# Shaping a minibinder against an IclR family regulator

How does a small protein grip a surface that is oily in the middle and charged around the rim? That was the problem posed by this site on an IclR family transcriptional regulator from Burkholderiales. Its leucines, phenylalanines and isoleucine offered nonpolar surface to cover, while the threonines and charged residues beside them needed partners or room for water.

The target sequence: MAAEKTPSLPSHTKKTCELFRLLAGYDHVGLAPGEIAKALGVGAPWVSVNLPLLAELDFVERIPDTPRWRLGVTFIRIANTAFSANADAQGALQQRMRNMSTSF

The starting binder, 92 residues long: MSEEDLMEKKLIFPFLEYFIEEFEQLRKELGSMSIEELRRVKRILKAALILMKEFVKAYPDPKLIEKYREFYKSYRELSREVRKALKEKEAS

Modelled complex:
Amino acid sequence: MAAEKTPSLPSHTKKTCELFRLLAGYDHVGLAPGEIAKALGVGAPWVSVNLPLLAELDFVERIPDTPRWRLGVTFIRIANTAFSANADAQGALQQRMRNMSTSF
Amino acid sequence: MSEEDLMEKKLIFPFLEYFIEEFEQLRKELGSMSIEELRRVKRILKAALILMKEFVKAYPDPKLIEKYREFYKSYRELSREVRKALKEKEAS
């Protein structure tokens, strides 16, 4: 069957996940809204609507006294929680990281 | 499955767990919150629902769907309590 609604899924959700990966690479410096829009291949309205929404969750944050954005404290906390809560999964995580490394 | 897809799936479950725990903590604190703090919780609820709903739709997996239902129940409970608390404070 046609996956017309699937394209809408990759557009918005994928762009949000791409945003997280993008900002992880610029965590100290951050990125300006125009740089984000260009890197994600989205229009300025996408950035102006979605970054404040994510900021309400503290998944992203604006660097003080600049127009630049970086990952927020909550994103880091979630990552730490996932590692701490899955101590028994440490071996499984290591195996998955080896598989990802092989795929690279 | 791409490395990006694998990474995205690995984060969704922890996001759902984070919100379930955060909503429970917020429920414990509602009685001491100002009107402004309650309005912020309402915005958090809206943003969390939008994001988690889209993530689970993008990566439909039985474990994620089951966890999303738990998240949604927690969302509904906190949302109801926030609205009640706002009504009470705005009426006084």

Every structure and effect described here came from a computer prediction, and none was measured. The binder met the site with its first two helices, and each candidate was built from, and compared with, the best design so far.

## Leucine in place of Phe15, threonine in place of Arg40

We began with a pair of mutations. Phe15, in the binder's first helix, lay against target Phe59, Phe75 and Ile78, while Arg40, in the second, formed a salt bridge with target Asp58.

The pair's predicted status was diminished affinity. No reliable bound arrangement emerged, and either a poorer nonpolar fit or the missing charge could have been responsible.

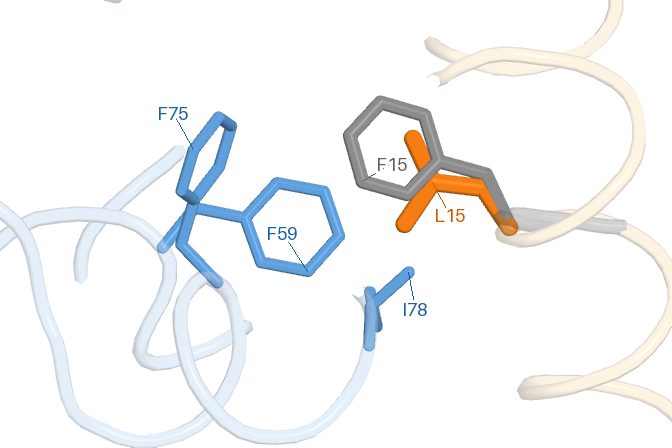
Leucine in place of Phe15, laid onto the earlier pose by target Phe59, Phe75 and Ile78, with the old side chain gray, the new one orange and target residues blue. In every panel, a dashed line is a polar contact in that particular model; a bond that most other predictions lack is treated as absent in the text.

## Tyrosine in place of Arg43, methionine in place of Ile44

In the second helix, Arg43 rested on target Glu56 and paired with its charge, while Ile44 only grazed target Glu56 and Leu57.

With these mutations present, the binder's hold was predicted to loosen. The complex became uncertain. Tyrosine cannot make that salt bridge, though methionine may also have contributed.

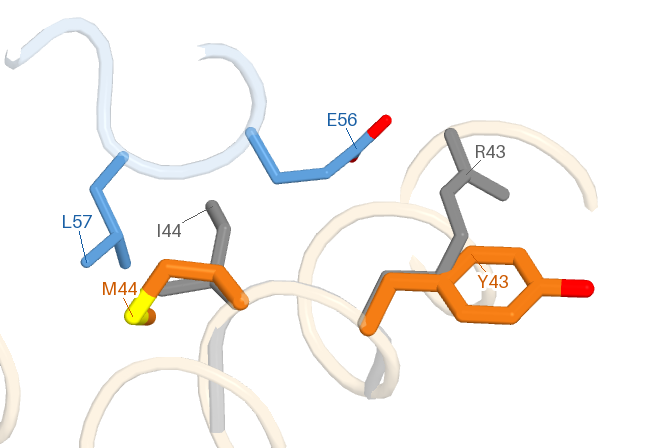
Tyrosine in place of Arg43 and methionine in place of Ile44, laid onto the earlier pose by target Glu56 and Leu57.

## Tyrosine in place of Phe15

This candidate added a hydroxyl to the binder ring nestled among target Phe59, Phe75 and Ile78.

The mutation, we note, weakened predicted affinity and left the binder's placement unclear. A buried hydroxyl needs a hydrogen-bond partner, which these oily side chains presumably could not supply.

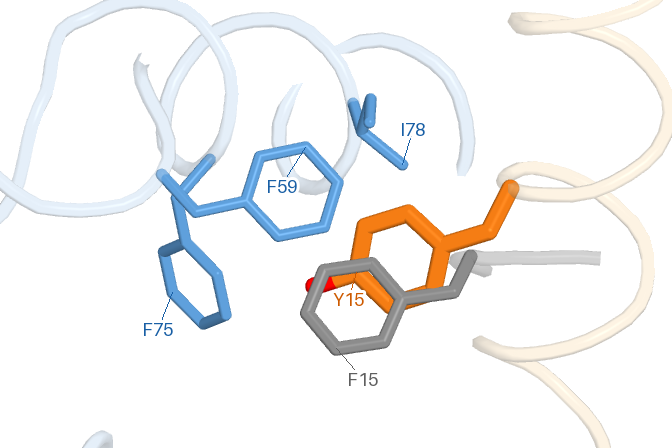
Tyrosine in place of Phe15, with target Phe59, Phe75 and Ile78.

## Isoleucine in place of Ala47

Ala47 pointed its methyl group from the second helix toward target Leu53 and Leu57.

For the isoleucine variant, computed affinity declined, with no dependable docking. The helix probably sat too close to those leucines to admit a larger, branched side chain.

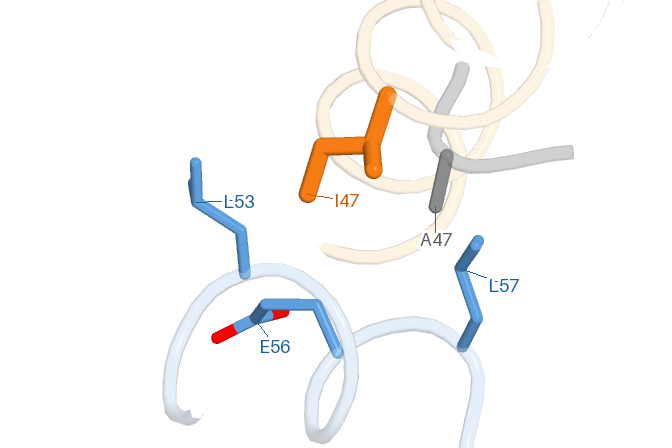
Isoleucine in place of Ala47, with target Leu53, Glu56 and Leu57.

## Tyrosine in place of Ala58

Another alanine, Ala58, touched target Thr13 from the far end of the second helix.

In terms of predicted binding, tyrosine left the binder about on par with the best design so far, and it was not kept. The ring lay on target Pro10 instead, suggesting that this edge had room for bulk but little reward for it.

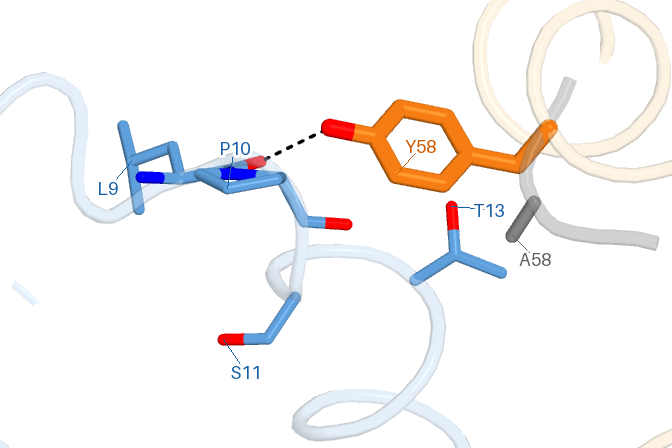
Tyrosine in place of Ala58, with target Leu9, Pro10, Ser11 and Thr13.

## Glutamine in place of Met7, leucine in place of Phe55

Met7, in the first helix, leaned on target Arg21. Phe55, in the second, covered target Thr13, Thr16 and Cys17.

The modelled affinity conferred by this pair trailed that of the best design so far. With no trustworthy complex and two simultaneous mutations, neither could be singled out.

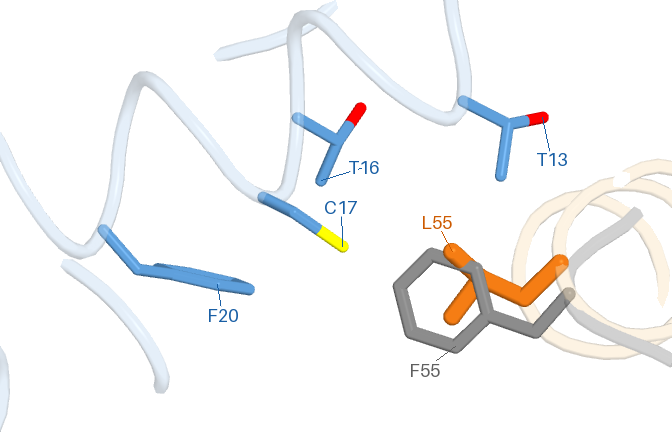
Leucine in place of Phe55, with target Thr13, Thr16, Cys17 and Phe20.

## Methionine in place of Phe19

Phe19 reached from the first helix to target Leu57 and Phe59.

Its replacement had the status of a predicted loss in affinity, and the binder found no clear seat. A flexible chain may have been a poor substitute for a flat, rigid ring here.

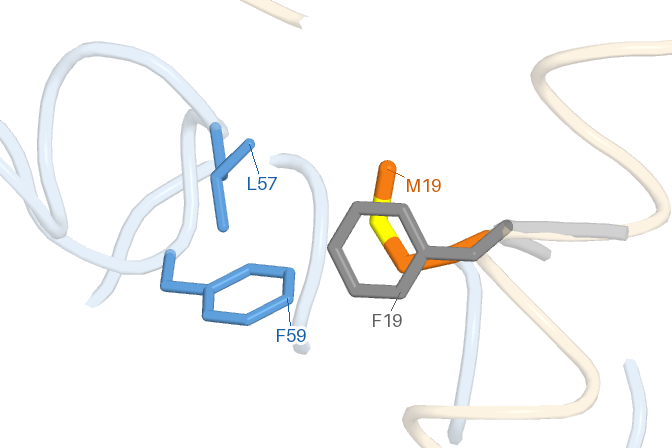
Methionine in place of Phe19, with target Leu57 and Phe59.

## Tyrosine in place of Phe19

This mutation preserved the ring facing target Leu57 and Phe59 and added a hydroxyl.

With tyrosine present, the hold was expected to loosen, and the docking was again doubtful. Together with methionine, this suggested that the spot suited both the shape and the nonpolar character of phenylalanine.

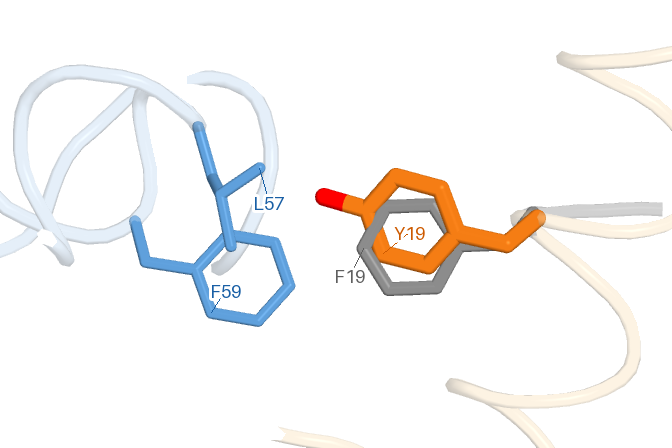
Tyrosine in place of Phe19, with target Leu57 and Phe59.

## Valine in place of Glu8, tyrosine in place of Phe15

Both sat in the first helix. Glu8 touched target Cys17 and formed a salt bridge with target Arg21, while Phe15 occupied the target's Phe59, Phe75 and Ile78 cluster.

The combination weakened computed affinity and gave no convincing complex. Tyrosine had already done that alone, so we learned little about valine.

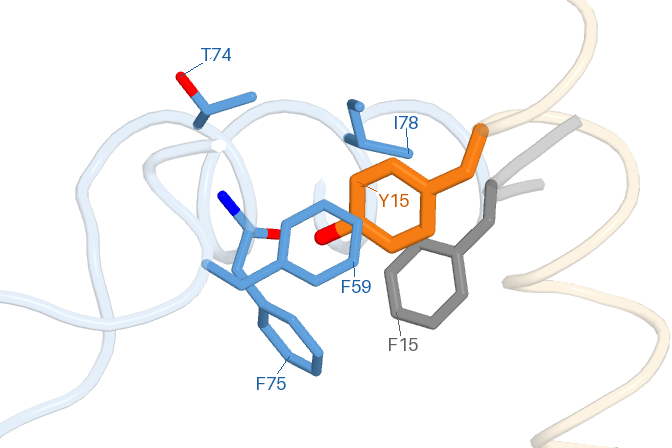
Tyrosine in place of Phe15, with target Phe59, Thr74, Phe75 and Ile78.

## Aspartate in place of Glu8, arginine in place of Gln25

Here the acid beside target Cys17 and Arg21 was shortened. Gln25, further along the first helix, had no persistent contact with the target.

For this variant, predicted affinity improved, and it became the best design so far. Asp8 kept both the Cys17 contact and the Arg21 salt bridge, while Arg25 still made no lasting contact. The contacts did not explain the gain, so both mutations went forward without individual credit.

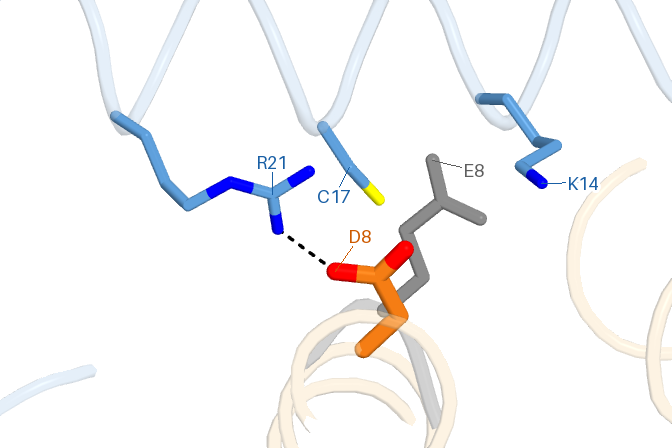
Aspartate in place of Glu8, with target Lys14, Cys17 and Arg21.

## Histidine in place of Lys10

Lys10, in the first helix, just brushed target Ala82.

In modelled binding, histidine made the binder inferior to the best design so far, with its position unresolved. So light a contact explained little, although lysine's charge, reach or helix preference may have mattered.

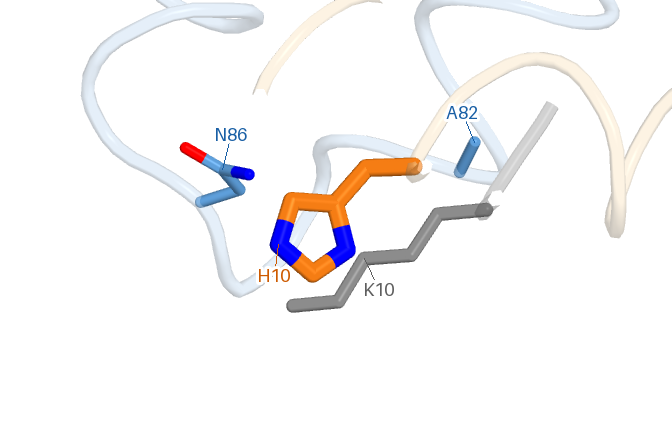
Histidine in place of Lys10, with target Ala82 and Asn86.

## Aspartate in place of Glu4

Near the start of the first helix, Glu4 now lay against target Arg21 in a salt bridge.

The predicted affinity conferred by aspartate roughly equalled that of the best design so far, so glutamate stayed. Asp4 made the same contacts, suggesting that either length could deliver the charge.

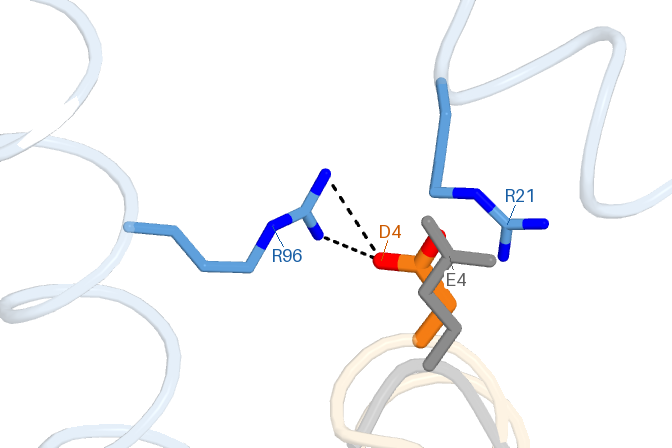
Aspartate in place of Glu4, with the old binder laid onto the new pose by target Arg21 and Arg96.

## Isoleucine in place of Leu11

Leu11, also in the first helix, fitted against target Ala79 and Phe83.

The isomer's predicted status was reduced affinity, without a credible bound structure. Isoleucine branches closer to the backbone, which may have spoiled the fit or strained the helix.

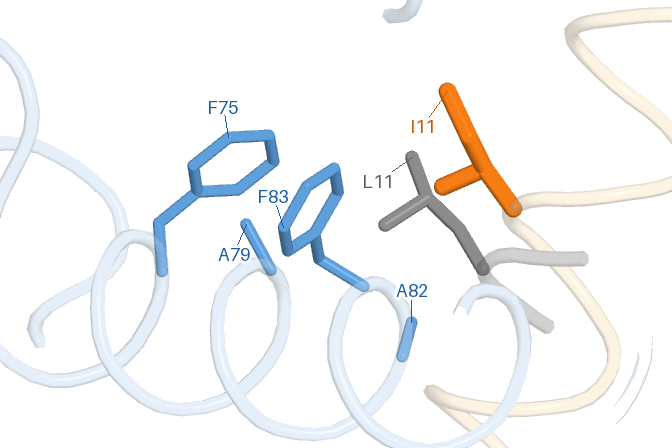
Isoleucine in place of Leu11, with target Phe75, Ala79, Ala82 and Phe83.

## Tyrosine in place of Phe55, glutamate in place of Tyr59

Phe55 still covered target Thr13, Thr16 and Cys17. Binder Tyr59, in the loop after the second helix, skimmed target Thr13 and Lys14.

With both mutations present, the predicted hold loosened and the docking became unreliable. Crowding by the new hydroxyl and loss of the loop's ring were both plausible causes.

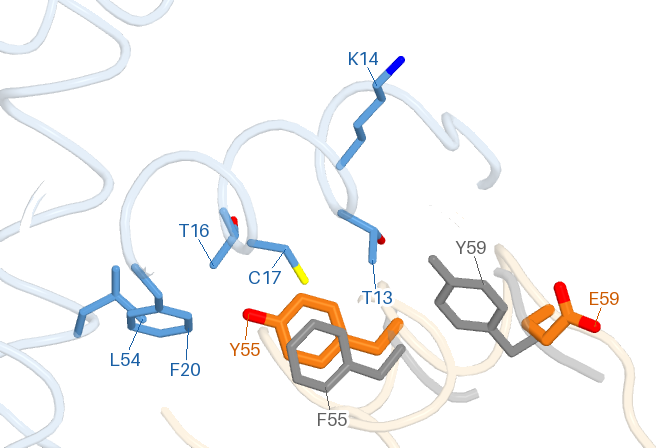
Tyrosine in place of Phe55 and glutamate in place of Tyr59, with target Thr13, Lys14, Thr16, Cys17, Phe20 and Leu54.

## Leucine in place of Phe55

This time leucine alone replaced the ring over target Thr13, Thr16 and Cys17.

It improved predicted affinity and joined the best design so far. Leu55 itself made only glancing contact with target Cys17, but binder Leu51 gained target Leu57. Binder Glu54 gave up a backbone hydrogen bond to target Thr13, settled against that residue and hydrogen-bonded to target Thr16. Less bulk apparently let the helix reseat. The earlier loss with this leucine may therefore have come from Gln7, although that candidate also lacked Asp8 and Arg25.

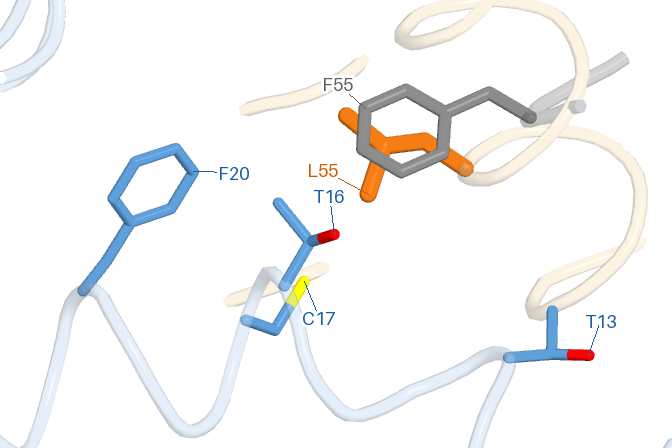
Leucine in place of Phe55, with target Thr13, Thr16, Cys17 and Phe20.

## Arginine in place of Glu3

This mutation reversed the charge of Glu3, which began the first helix and had no regular partner on the target.

For the arginine variant, computed affinity declined sharply, and no believable complex remained. Direct contacts offered no explanation. A positive charge may have opposed the helix dipole or weakened the acidic patch facing target Arg21.

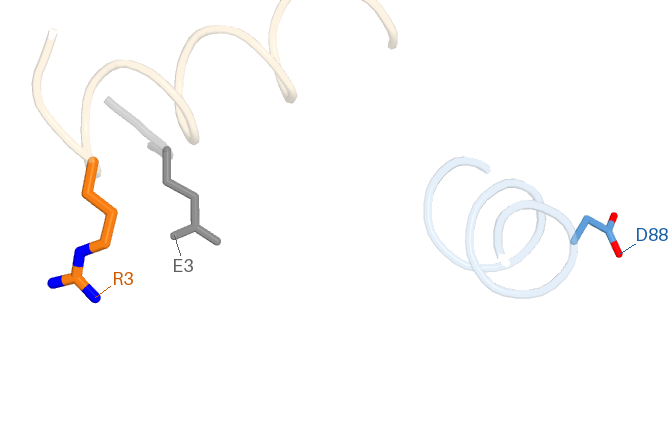
Arginine in place of Glu3, with target Asp88.

## Methionine in place of Phe15

We returned to the binder ring set among target Phe59, Phe75 and Ile78.

In predicted binding, methionine made the binder far superior to the best design so far, and it was kept. Met15 retained those neighbors and reached target Phe20. Binder Lys10 also gained target Phe83, and binder Leu11 gained target Phe75. An unbranched, flexible, nonpolar chain could presumably thread between the rings in a way that phenylalanine, tyrosine and branched leucine could not, though leucine was never tried alone.

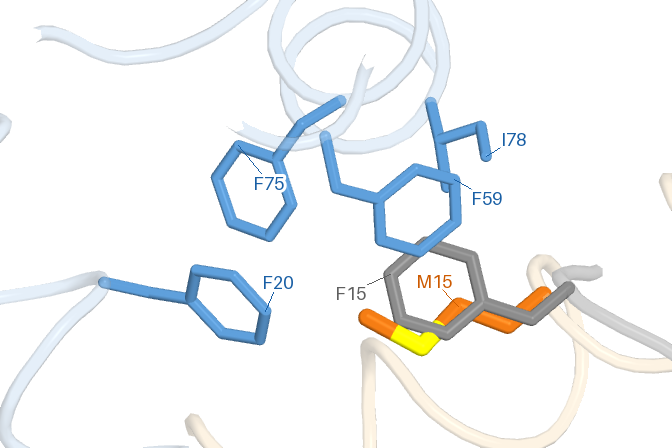
Methionine in place of Phe15, with target Phe20, Phe59, Phe75 and Ile78.

## Glutamine in place of Glu54

At this stage Glu54, in the second helix, rested against target Thr13.

The expected affinity conferred by glutamine about matched that of the best design so far, so glutamate remained. Gln54 kept that contact and hydrogen-bonded to target Thr16, perhaps gaining little over bonding to water.

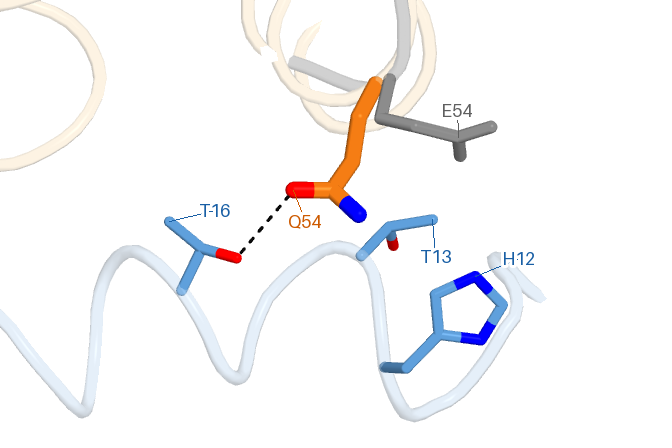
Glutamine in place of Glu54, with target His12, Thr13 and Thr16.

## The resulting design

The best design overall carried Asp8, Met15, Arg25 and Leu55. Its interface was confidently modelled, and it was predicted to bind far better than the starting binder.

Its sequence: MSEEDLMDKKLIFPMLEYFIEEFERLRKELGSMSIEELRRVKRILKAALILMKELVKAYPDPKLIEKYREFYKSYRELSREVRKALKEKEAS

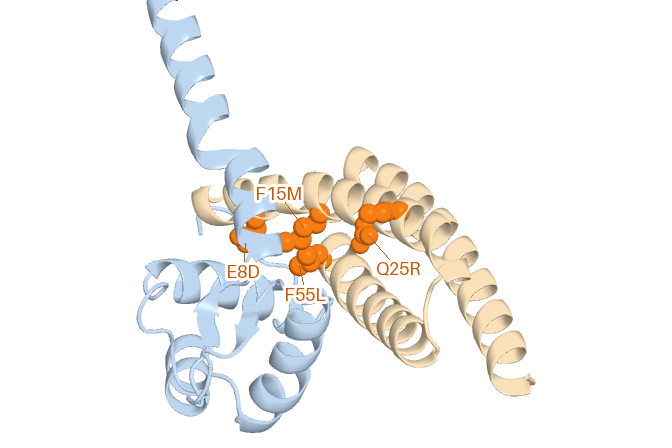
The final complex, with the target pale blue, the binder pale orange and side chains that differ from the start as orange spheres.

## What the target wanted

The predictions favored a closely fitted nonpolar center. Binder Met15 sat among target Phe20, Phe59, Phe75 and Ile78, flanked by Leu11 on target Phe75, Ala79 and Phe83, and by Phe19 on target Leu57 and Phe59. Binder Pro14, Tyr18, Ile50 and Leu51 extended this surface but were never varied. Along the second helix, modest size was preferred, with alanine at 47 and leucine at 55.

Around the rim, the favored design paired charges: binder acids at 4 and 8 faced target Arg21, and binder Arg40 and Arg43 faced target Glu56, although the arginines were never tested singly. Binder positions 4, 54 and 58 tolerated the alternatives tried.

The predictions argued against hydroxyls at binder positions 15 and 19, methionine at 19, isoleucine at 11 or 47, histidine at 10 and, especially, arginine at 3.